# Designing a helical minibinder for a chalcone-flavonone isomerase family protein

The site on this target, a chalcone-flavonone isomerase family protein from Mesangiospermae, poses a problem of mixed chemistry. Its strands present nonpolar side chains such as phenylalanine and valine, with lysine, arginine and aspartate close by. A binder has to cover the greasy surface while giving any polar group it buries a substitute for water.

Target sequence: MSLSLPGCLGSLSLLGAGYREKVFAIIGVKVYAVGFYVNPSVLSTLNSWKGKSVAEIQEGLSLFNSIFQSPLEKSLQIVLVRDVDGKTFWDALDDAISPRIKVPTSIDESALSTFRTVFQGRPLNKGTFIFLTWVDPSKMLVCVSSDGIPSGVDAEIVSENVNLALFDVFFGNAPVSPSLKDSVAKGLATILK

The starting binder had 63 residues and three helices: MSLSREEALRIIEEDAAEFKRLARDPEKAERFLRALADHRARYGERADGIVRSILDEFREARQ

All structures and binding effects described here were predicted from modelled interfaces, and none was measured. Each round applied one or more mutations to the running best and compared the result with it.

## Round 1: Ile54Tyr

All told, the Ile54Tyr variant was predicted to bind the target far more weakly. In the starting design, Ile54 on the binder's third helix packed against the target's Phe24 and Val29. With tyrosine there, no reliable bound arrangement emerged, so there were no new contacts to interpret. A long, rigid ring tipped with a hydroxyl may fit poorly in a nonpolar space suited to isoleucine. The starting design remained the running best.

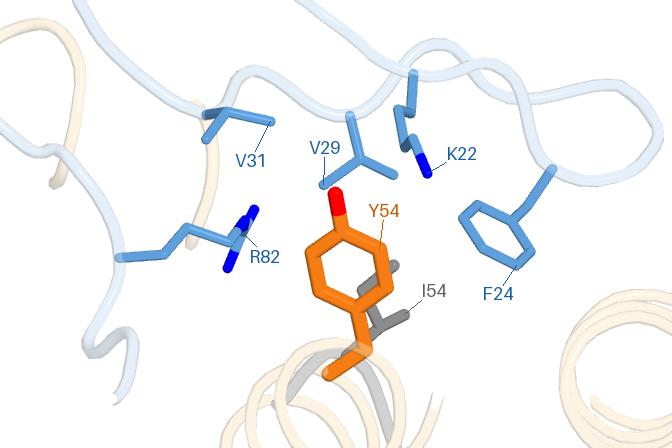
Ile54Tyr near the target's Phe24, Val29 and Arg82, with the old side chain in gray, the new one in orange and target residues in blue. Each close-up shows one of several predicted models, with close polar atoms joined by dashes; the text follows the consensus of the predictions, so the two can differ.

## Round 2: Asp15Gln

According to the structural model, Asp15Gln increased binding to the target. Asp15, on the first helix, had formed a salt bridge with the target's Arg82. Glutamine gave this up and hydrogen-bonded to the backbone of the target's Lys30. Elsewhere, the binder's Phe19 came to rest on the target's Val29, while the binder's Ser4 lost a hydrogen bond to the backbone of the target's Gly35.

Glutamine reaches farther than aspartate and can donate hydrogen bonds as well as accept them. A neutral amide is also cheaper to strip of water than a carboxylate, which may explain why the exchange paid. The mutation was carried forward.

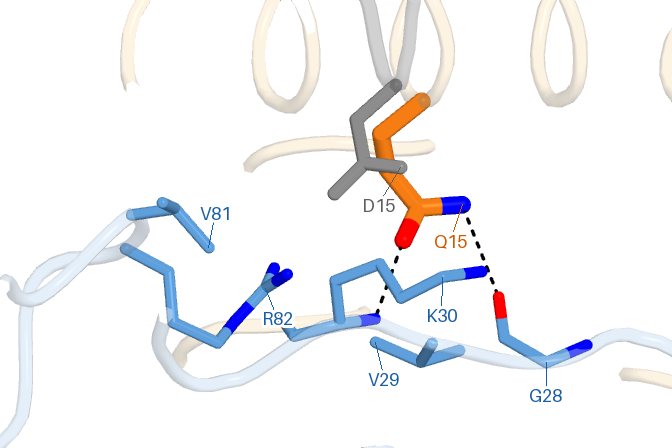
Asp15Gln with the target's Val29, Lys30 and Arg82.

## Round 3: Ile54Gln

It seemed from the prediction that Ile54Gln, when placed in the running best, was highly unfavorable to binding. The mutation put a polar amide where isoleucine had lain against the target's Phe24 and Val29, and the complex could no longer be modelled with confidence. Glutamine is much slimmer than tyrosine, so bulk alone was unlikely to explain both results. The position probably needed nonpolar character too, and Ile54 stayed.

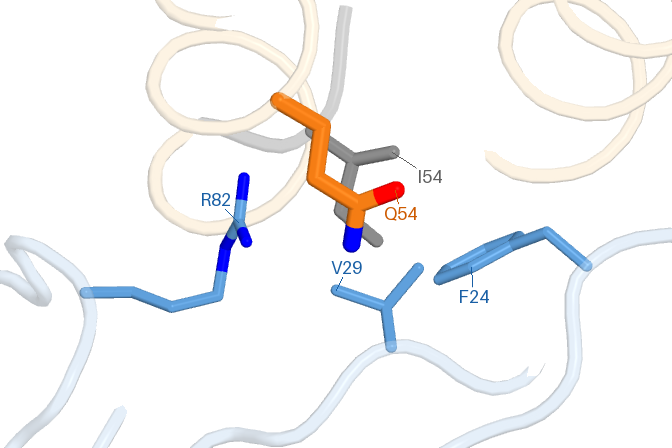
Ile54Gln beside the target's Phe24, Val29 and Arg82.

## Round 4: Glu57Arg

With Glu57Arg, the binder was expected to grip the target much worse. Glu57, on the third helix, had made a salt bridge with the target's Arg82. The variant had no dependable docked structure, but reversing the charge would set one arginine against another, making repulsion a plausible cause. The mutation was dropped.

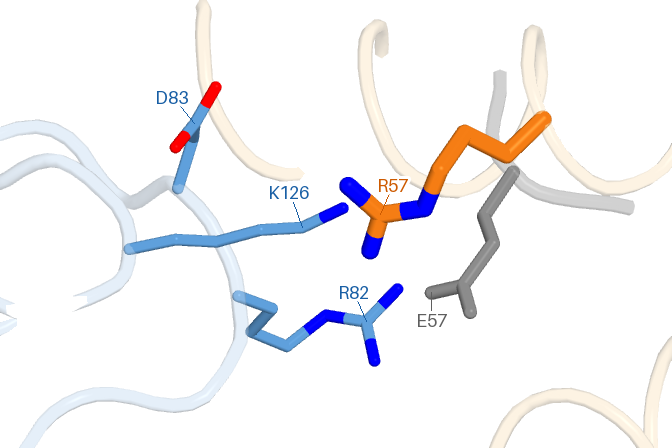
Glu57Arg, laid onto the earlier design's pose, with the target's Arg82, Asp83 and Lys126.

## Round 5: Leu36Arg

Introduced into this binder, Leu36Arg was a major setback for predicted binding. Leu36, on the second helix, was part of a cluster of binder side chains around the target's Phe24. The arginine variant could not be placed convincingly on the target. Arginine can stack on an aromatic ring, but here it presumably brought a strongly hydrated charge into a patch that depended on excluding water. Leucine was retained.

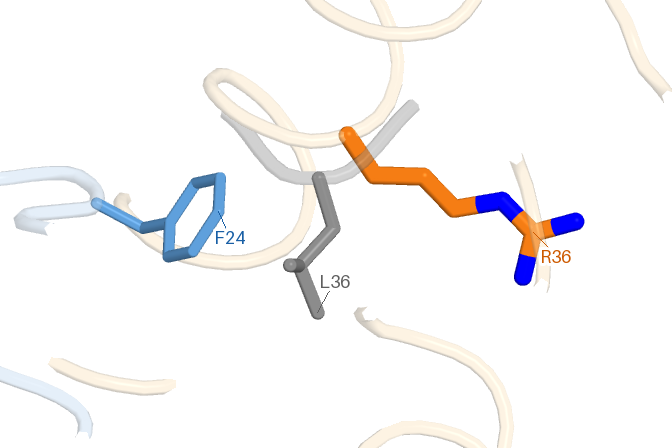
Leu36Arg, laid onto the earlier design's pose, next to the target's Phe24.

## Round 6: Leu3Phe and Arg31Tyr

Taken together, Leu3Phe and Arg31Tyr gave a variant computed to bind more strongly. In the running best, Leu3 at the start of the first helix only grazed the target's Ala17. Phenylalanine spread across the target's Met1, Leu14, Ala17, Ala33, Val34 and Gly35. On the second helix, Arg31 had brushed the target's Ala25 and Ile26, whereas tyrosine settled against Ala25. The binder's Ile11 also picked up a contact with the target's Ala33.

Both rings offered broad faces to nonpolar surface that had been loosely covered, a likely source of the gain. Neither mutation was tested alone, so the credit could not be divided. Both entered the running best.

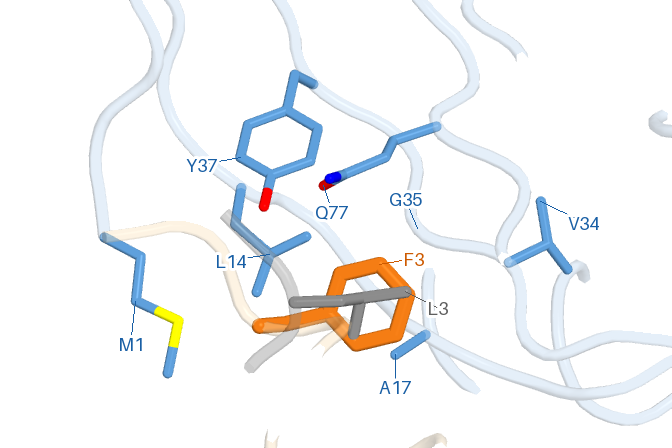
Leu3Phe among the target's Met1, Leu14, Ala17, Val34 and Gly35.

## Round 7: Leu36Ile and Glu57Tyr

In the structural model, Leu36Ile and Glu57Tyr together sharply decreased binding. Isoleucine at position 36 still lay against the target's Phe24, but Tyr57 made only glancing contact with the target's Arg82, and the salt bridge was gone. The binder's Phe19 and Phe32 both left the target's Val29. New contacts arose from the binder's Gln15, Phe19 and Lys28 to the target's Gly28 backbone, Ile27 and Ile26, respectively.

The pattern suggested a shift in how the binder sat. Either the altered branching at position 36 or the bulky ring at position 57 could have caused it, and neither mutation was kept.

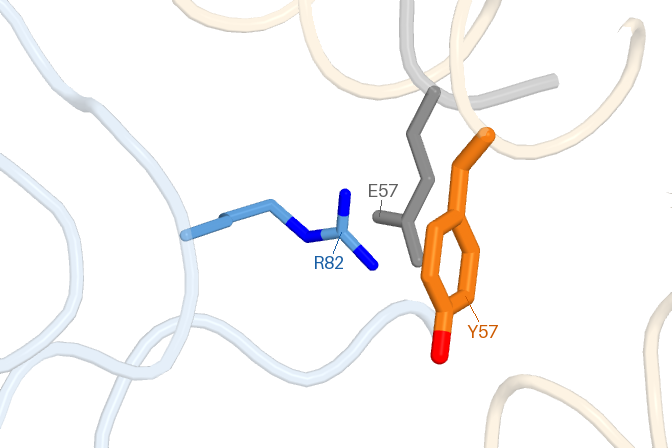
Glu57Tyr alongside the target's Arg82.

## Round 8: Phe32Leu

Placed in the running best, Phe32Leu appeared unfavorable to predicted binding. Phe32, on the second helix, had spanned the target's Phe24, Ile27 and Val29, while leucine reached only Phe24. The binder's Leu22 also lost contact with the target's Ile27, although the binder's Phe19 moved onto it, one of several adjustments. Leucine preserved the nonpolar chemistry but apparently lacked the breadth to cover the whole patch. Phe32 stayed.

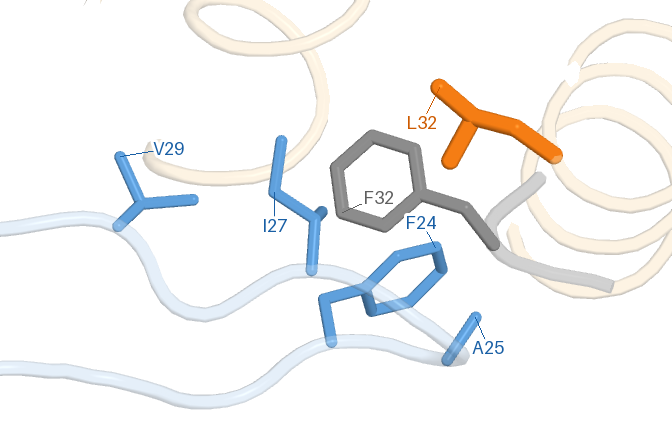
Phe32Leu facing the target's Phe24, Ile27 and Val29.

## Round 9: Ser4Thr

With Ser4Thr, the modelled binder gripped the target better. Ser4, early in the first helix, had touched and hydrogen-bonded to the target's Gln77. Threonine still touched Gln77, but it hydrogen-bonded to the target's Tyr37 and also packed against Ala33, Val34, Gly35 and Val79 on the target's strands.

Threonine keeps serine's hydroxyl and adds a methyl group. That addition probably filled a small gap against the sheet while leaving a polar group available for bonding. This variant became the running best.

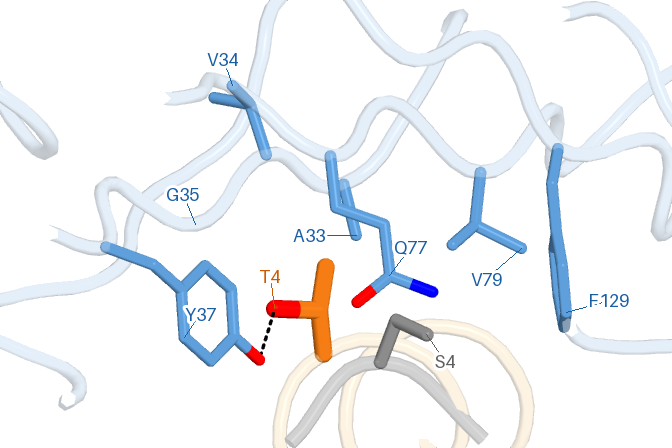
Ser4Thr with the target's Ala33, Gly35, Tyr37, Gln77 and Val79.

## Round 10: Ile11Glu

Ile11Glu was a severe setback for the binder's computed affinity. Ile11, on the first helix, had packed against the target's Lys30 and Val81. Glutamate stayed against Lys30 and formed a salt bridge with it, but lost Val81. The binder's Gln15 gained a contact with the target's Val29.

A nearby lysine can make an acid look attractive, yet much of a lysine side chain is hydrocarbon. The ion pair probably failed to repay the lost packing and the cost of partly burying a carboxylate. The mutation was discarded.

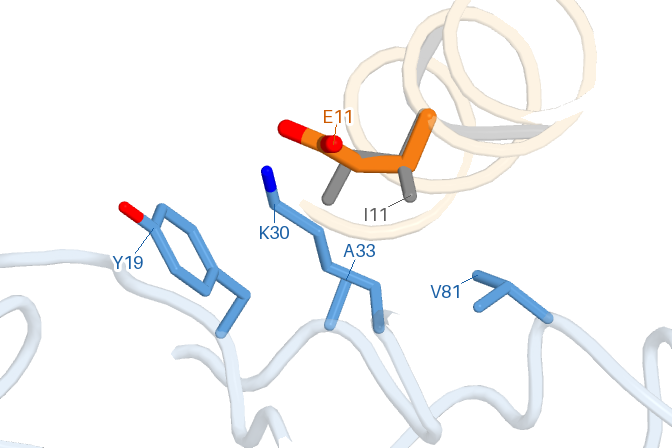
Ile11Glu near the target's Tyr19, Lys30 and Val81.

## Round 11: Ile11Val

Overall, the Ile11Val variant was predicted to bind more weakly. Valine kept isoleucine's contacts with the target's Lys30 and Val81. Elsewhere, the binder's Thr4, Glu7 and Ile50 gained contacts, while its Arg46 lost a hydrogen bond to the target's Asp91 backbone and its Ser53 backbone lost one to the target's Arg82.

Being a carbon shorter, valine may have filled the space less snugly. Its milder penalty compared with glutamate fitted a position that preferred a nonpolar group of isoleucine's size. Ile11 was retained.

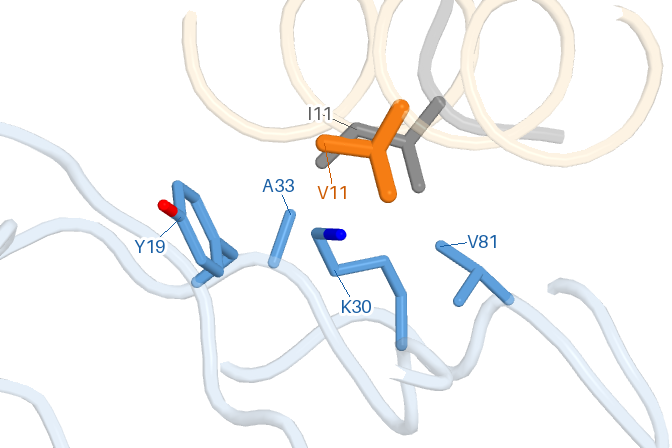
Ile11Val with the target's Lys30, Ala33 and Val81.

## Round 12: Phe19Val

The structural model indicated that Phe19Val decreased binding. Phe19, on the first helix, had rested on the target's Val29, whereas valine merely skimmed the target's Ile27. The binder's Phe32 also came away from Val29, and its Arg46 lost packing and a backbone hydrogen bond with the target's Asp91. The binder's Gln15 made new contacts along the target's Gly28 to Lys30, evidently too little to compensate. The ring's reach probably helped seal this nonpolar patch, and Phe19 stayed.

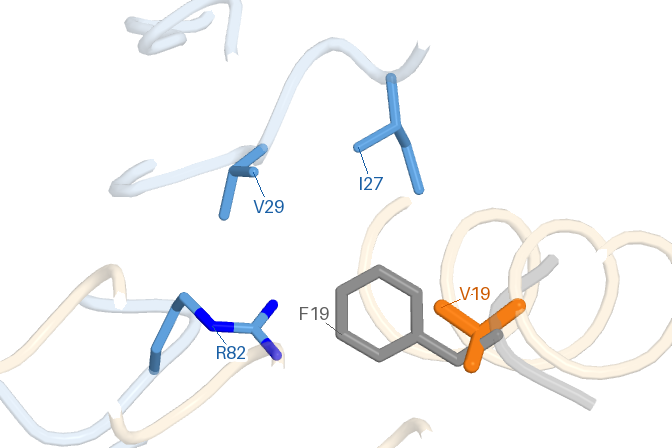
Phe19Val beside the target's Ile27 and Val29.

## Round 13: Ile12Val and Ile54Phe

It seemed that Ile12Val and Ile54Phe, combined in the running best, were strongly unfavorable to predicted binding. Val12, on the first helix, kept isoleucine's contacts with the target's Val81 and Lys126. Phe54 still met the target's Phe24 and Val29 and now reached its Arg82. The binder's Gln15 and Lys28 gained contacts, while its Arg46 lost the hydrogen bond to the target's Asp91 backbone.

These contacts did not account for so large a drop. Crowding at position 54 would agree with the tyrosine result, but the shorter side chain at position 12 could also have contributed. Both mutations were dropped.

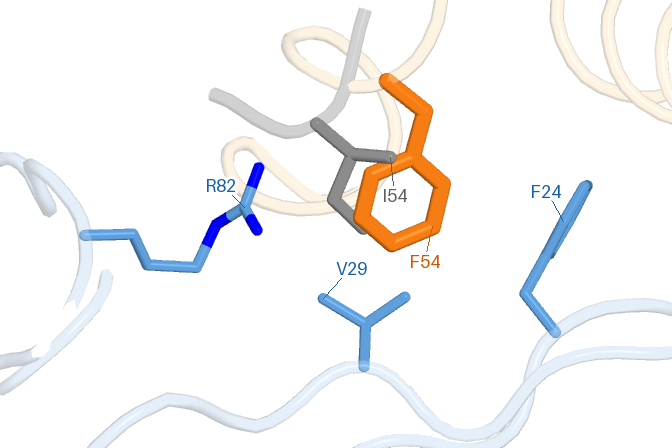
Ile54Phe with the target's Phe24, Val29 and Arg82.

## Round 14: Ile12Leu

With Ile12Leu, the binder was computed to grip the target far worse. Leucine touched the target's Val81 and Lys126 just as isoleucine had. The binder's Ile50 gained a contact with the target's Arg82, and its Arg46 again lost the bond to the target's Asp91 backbone. These modest changes left the size of the loss unexplained. The two side chains are isomers, so the position may have been sensitive to exact shape. Ile12 was kept.

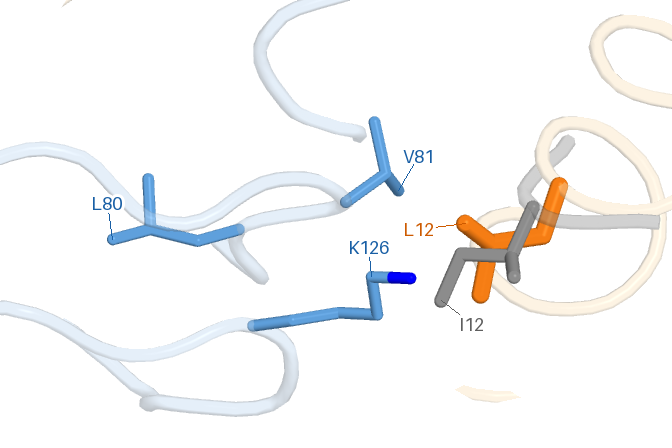
Ile12Leu near the target's Leu80, Val81 and Lys126.

## Round 15: Ser53Asn

Introduced into this binder, Ser53Asn was a roughly neutral change for predicted binding. Ser53, on the third helix, had hydrogen-bonded to the target's Arg82 through both side chain and backbone, and also to the target's Asp83 backbone. Asparagine kept only a side-chain bond to Arg82.

The bond from the binder's Arg46 to the target's Asp91 backbone vanished here too, so its loss alone was unlikely to explain earlier declines. Water may readily replace hydrogen bonds like these. The running best was unchanged.

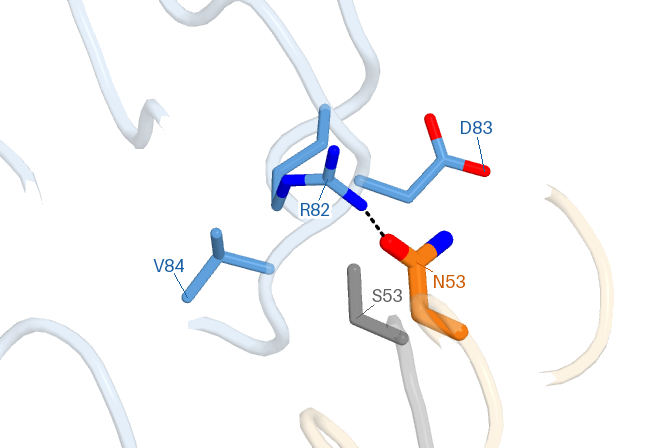
Ser53Asn with the target's Arg82, Asp83 and Val84.

## Round 16: Glu57Thr

All told, the Glu57Thr variant was predicted to bind about as well as the running best. Threonine replaced the salt bridge to the target's Arg82 with a hydrogen bond. The binder's Gln15 gained packing on the target's Lys30, and its Phe19 slipped off the target's Val29.

A negative charge therefore appeared dispensable at position 57. The arginine result more likely reflected added positive charge or bulk than a missing salt bridge. With no advantage to threonine, Glu57 remained.

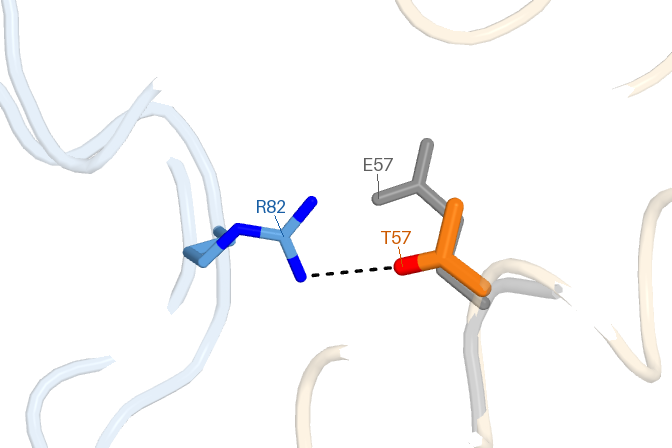
Glu57Thr next to the target's Arg82.

## The final design

The best design overall came from round 9 and carried Leu3Phe, Ser4Thr, Asp15Gln and Arg31Tyr. Its interface was modelled with confidence, and it was predicted to bind far better than the starting design.

Final sequence: MSFTREEALRIIEEQAAEFKRLARDPEKAEYFLRALADHRARYGERADGIVRSILDEFREARQ

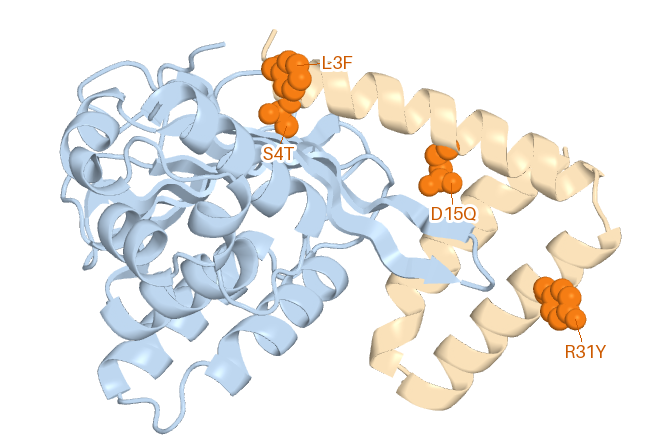
The whole final complex, with the target in pale blue, the binder in pale orange and the side chains that differ from the start as orange spheres.

## What this target wants from a binder

The predictions favored closely fitted nonpolar cover over the target's Phe24, Ile27 and Val29. On the binder, that meant aromatic rings at positions 19 and 32, leucine at 36 and isoleucine at 54. Isoleucine was also preferred at positions 11 and 12, beside the target's Val81, where even conservative replacements lowered predicted binding.

Along the target's strands, the models favored threonine at binder position 4, combining packing with a hydrogen bond, and a neutral glutamine at 15 that reached the target's Lys30 backbone. Aromatic residues at binder positions 3 and 31 were favored as a pair. Facing the target's Arg82, there was more latitude, with serine or asparagine tolerated at position 53 and glutamate or threonine at 57.

The predictions argued against charged or polar groups at the binder's nonpolar positions 11, 36 and 54, against shrinking its rings at 19 and 32, and against arginine at 57. Large rings at 54 were also suspect. At this site, a salt bridge did not appear worth the loss of well-fitted nonpolar packing.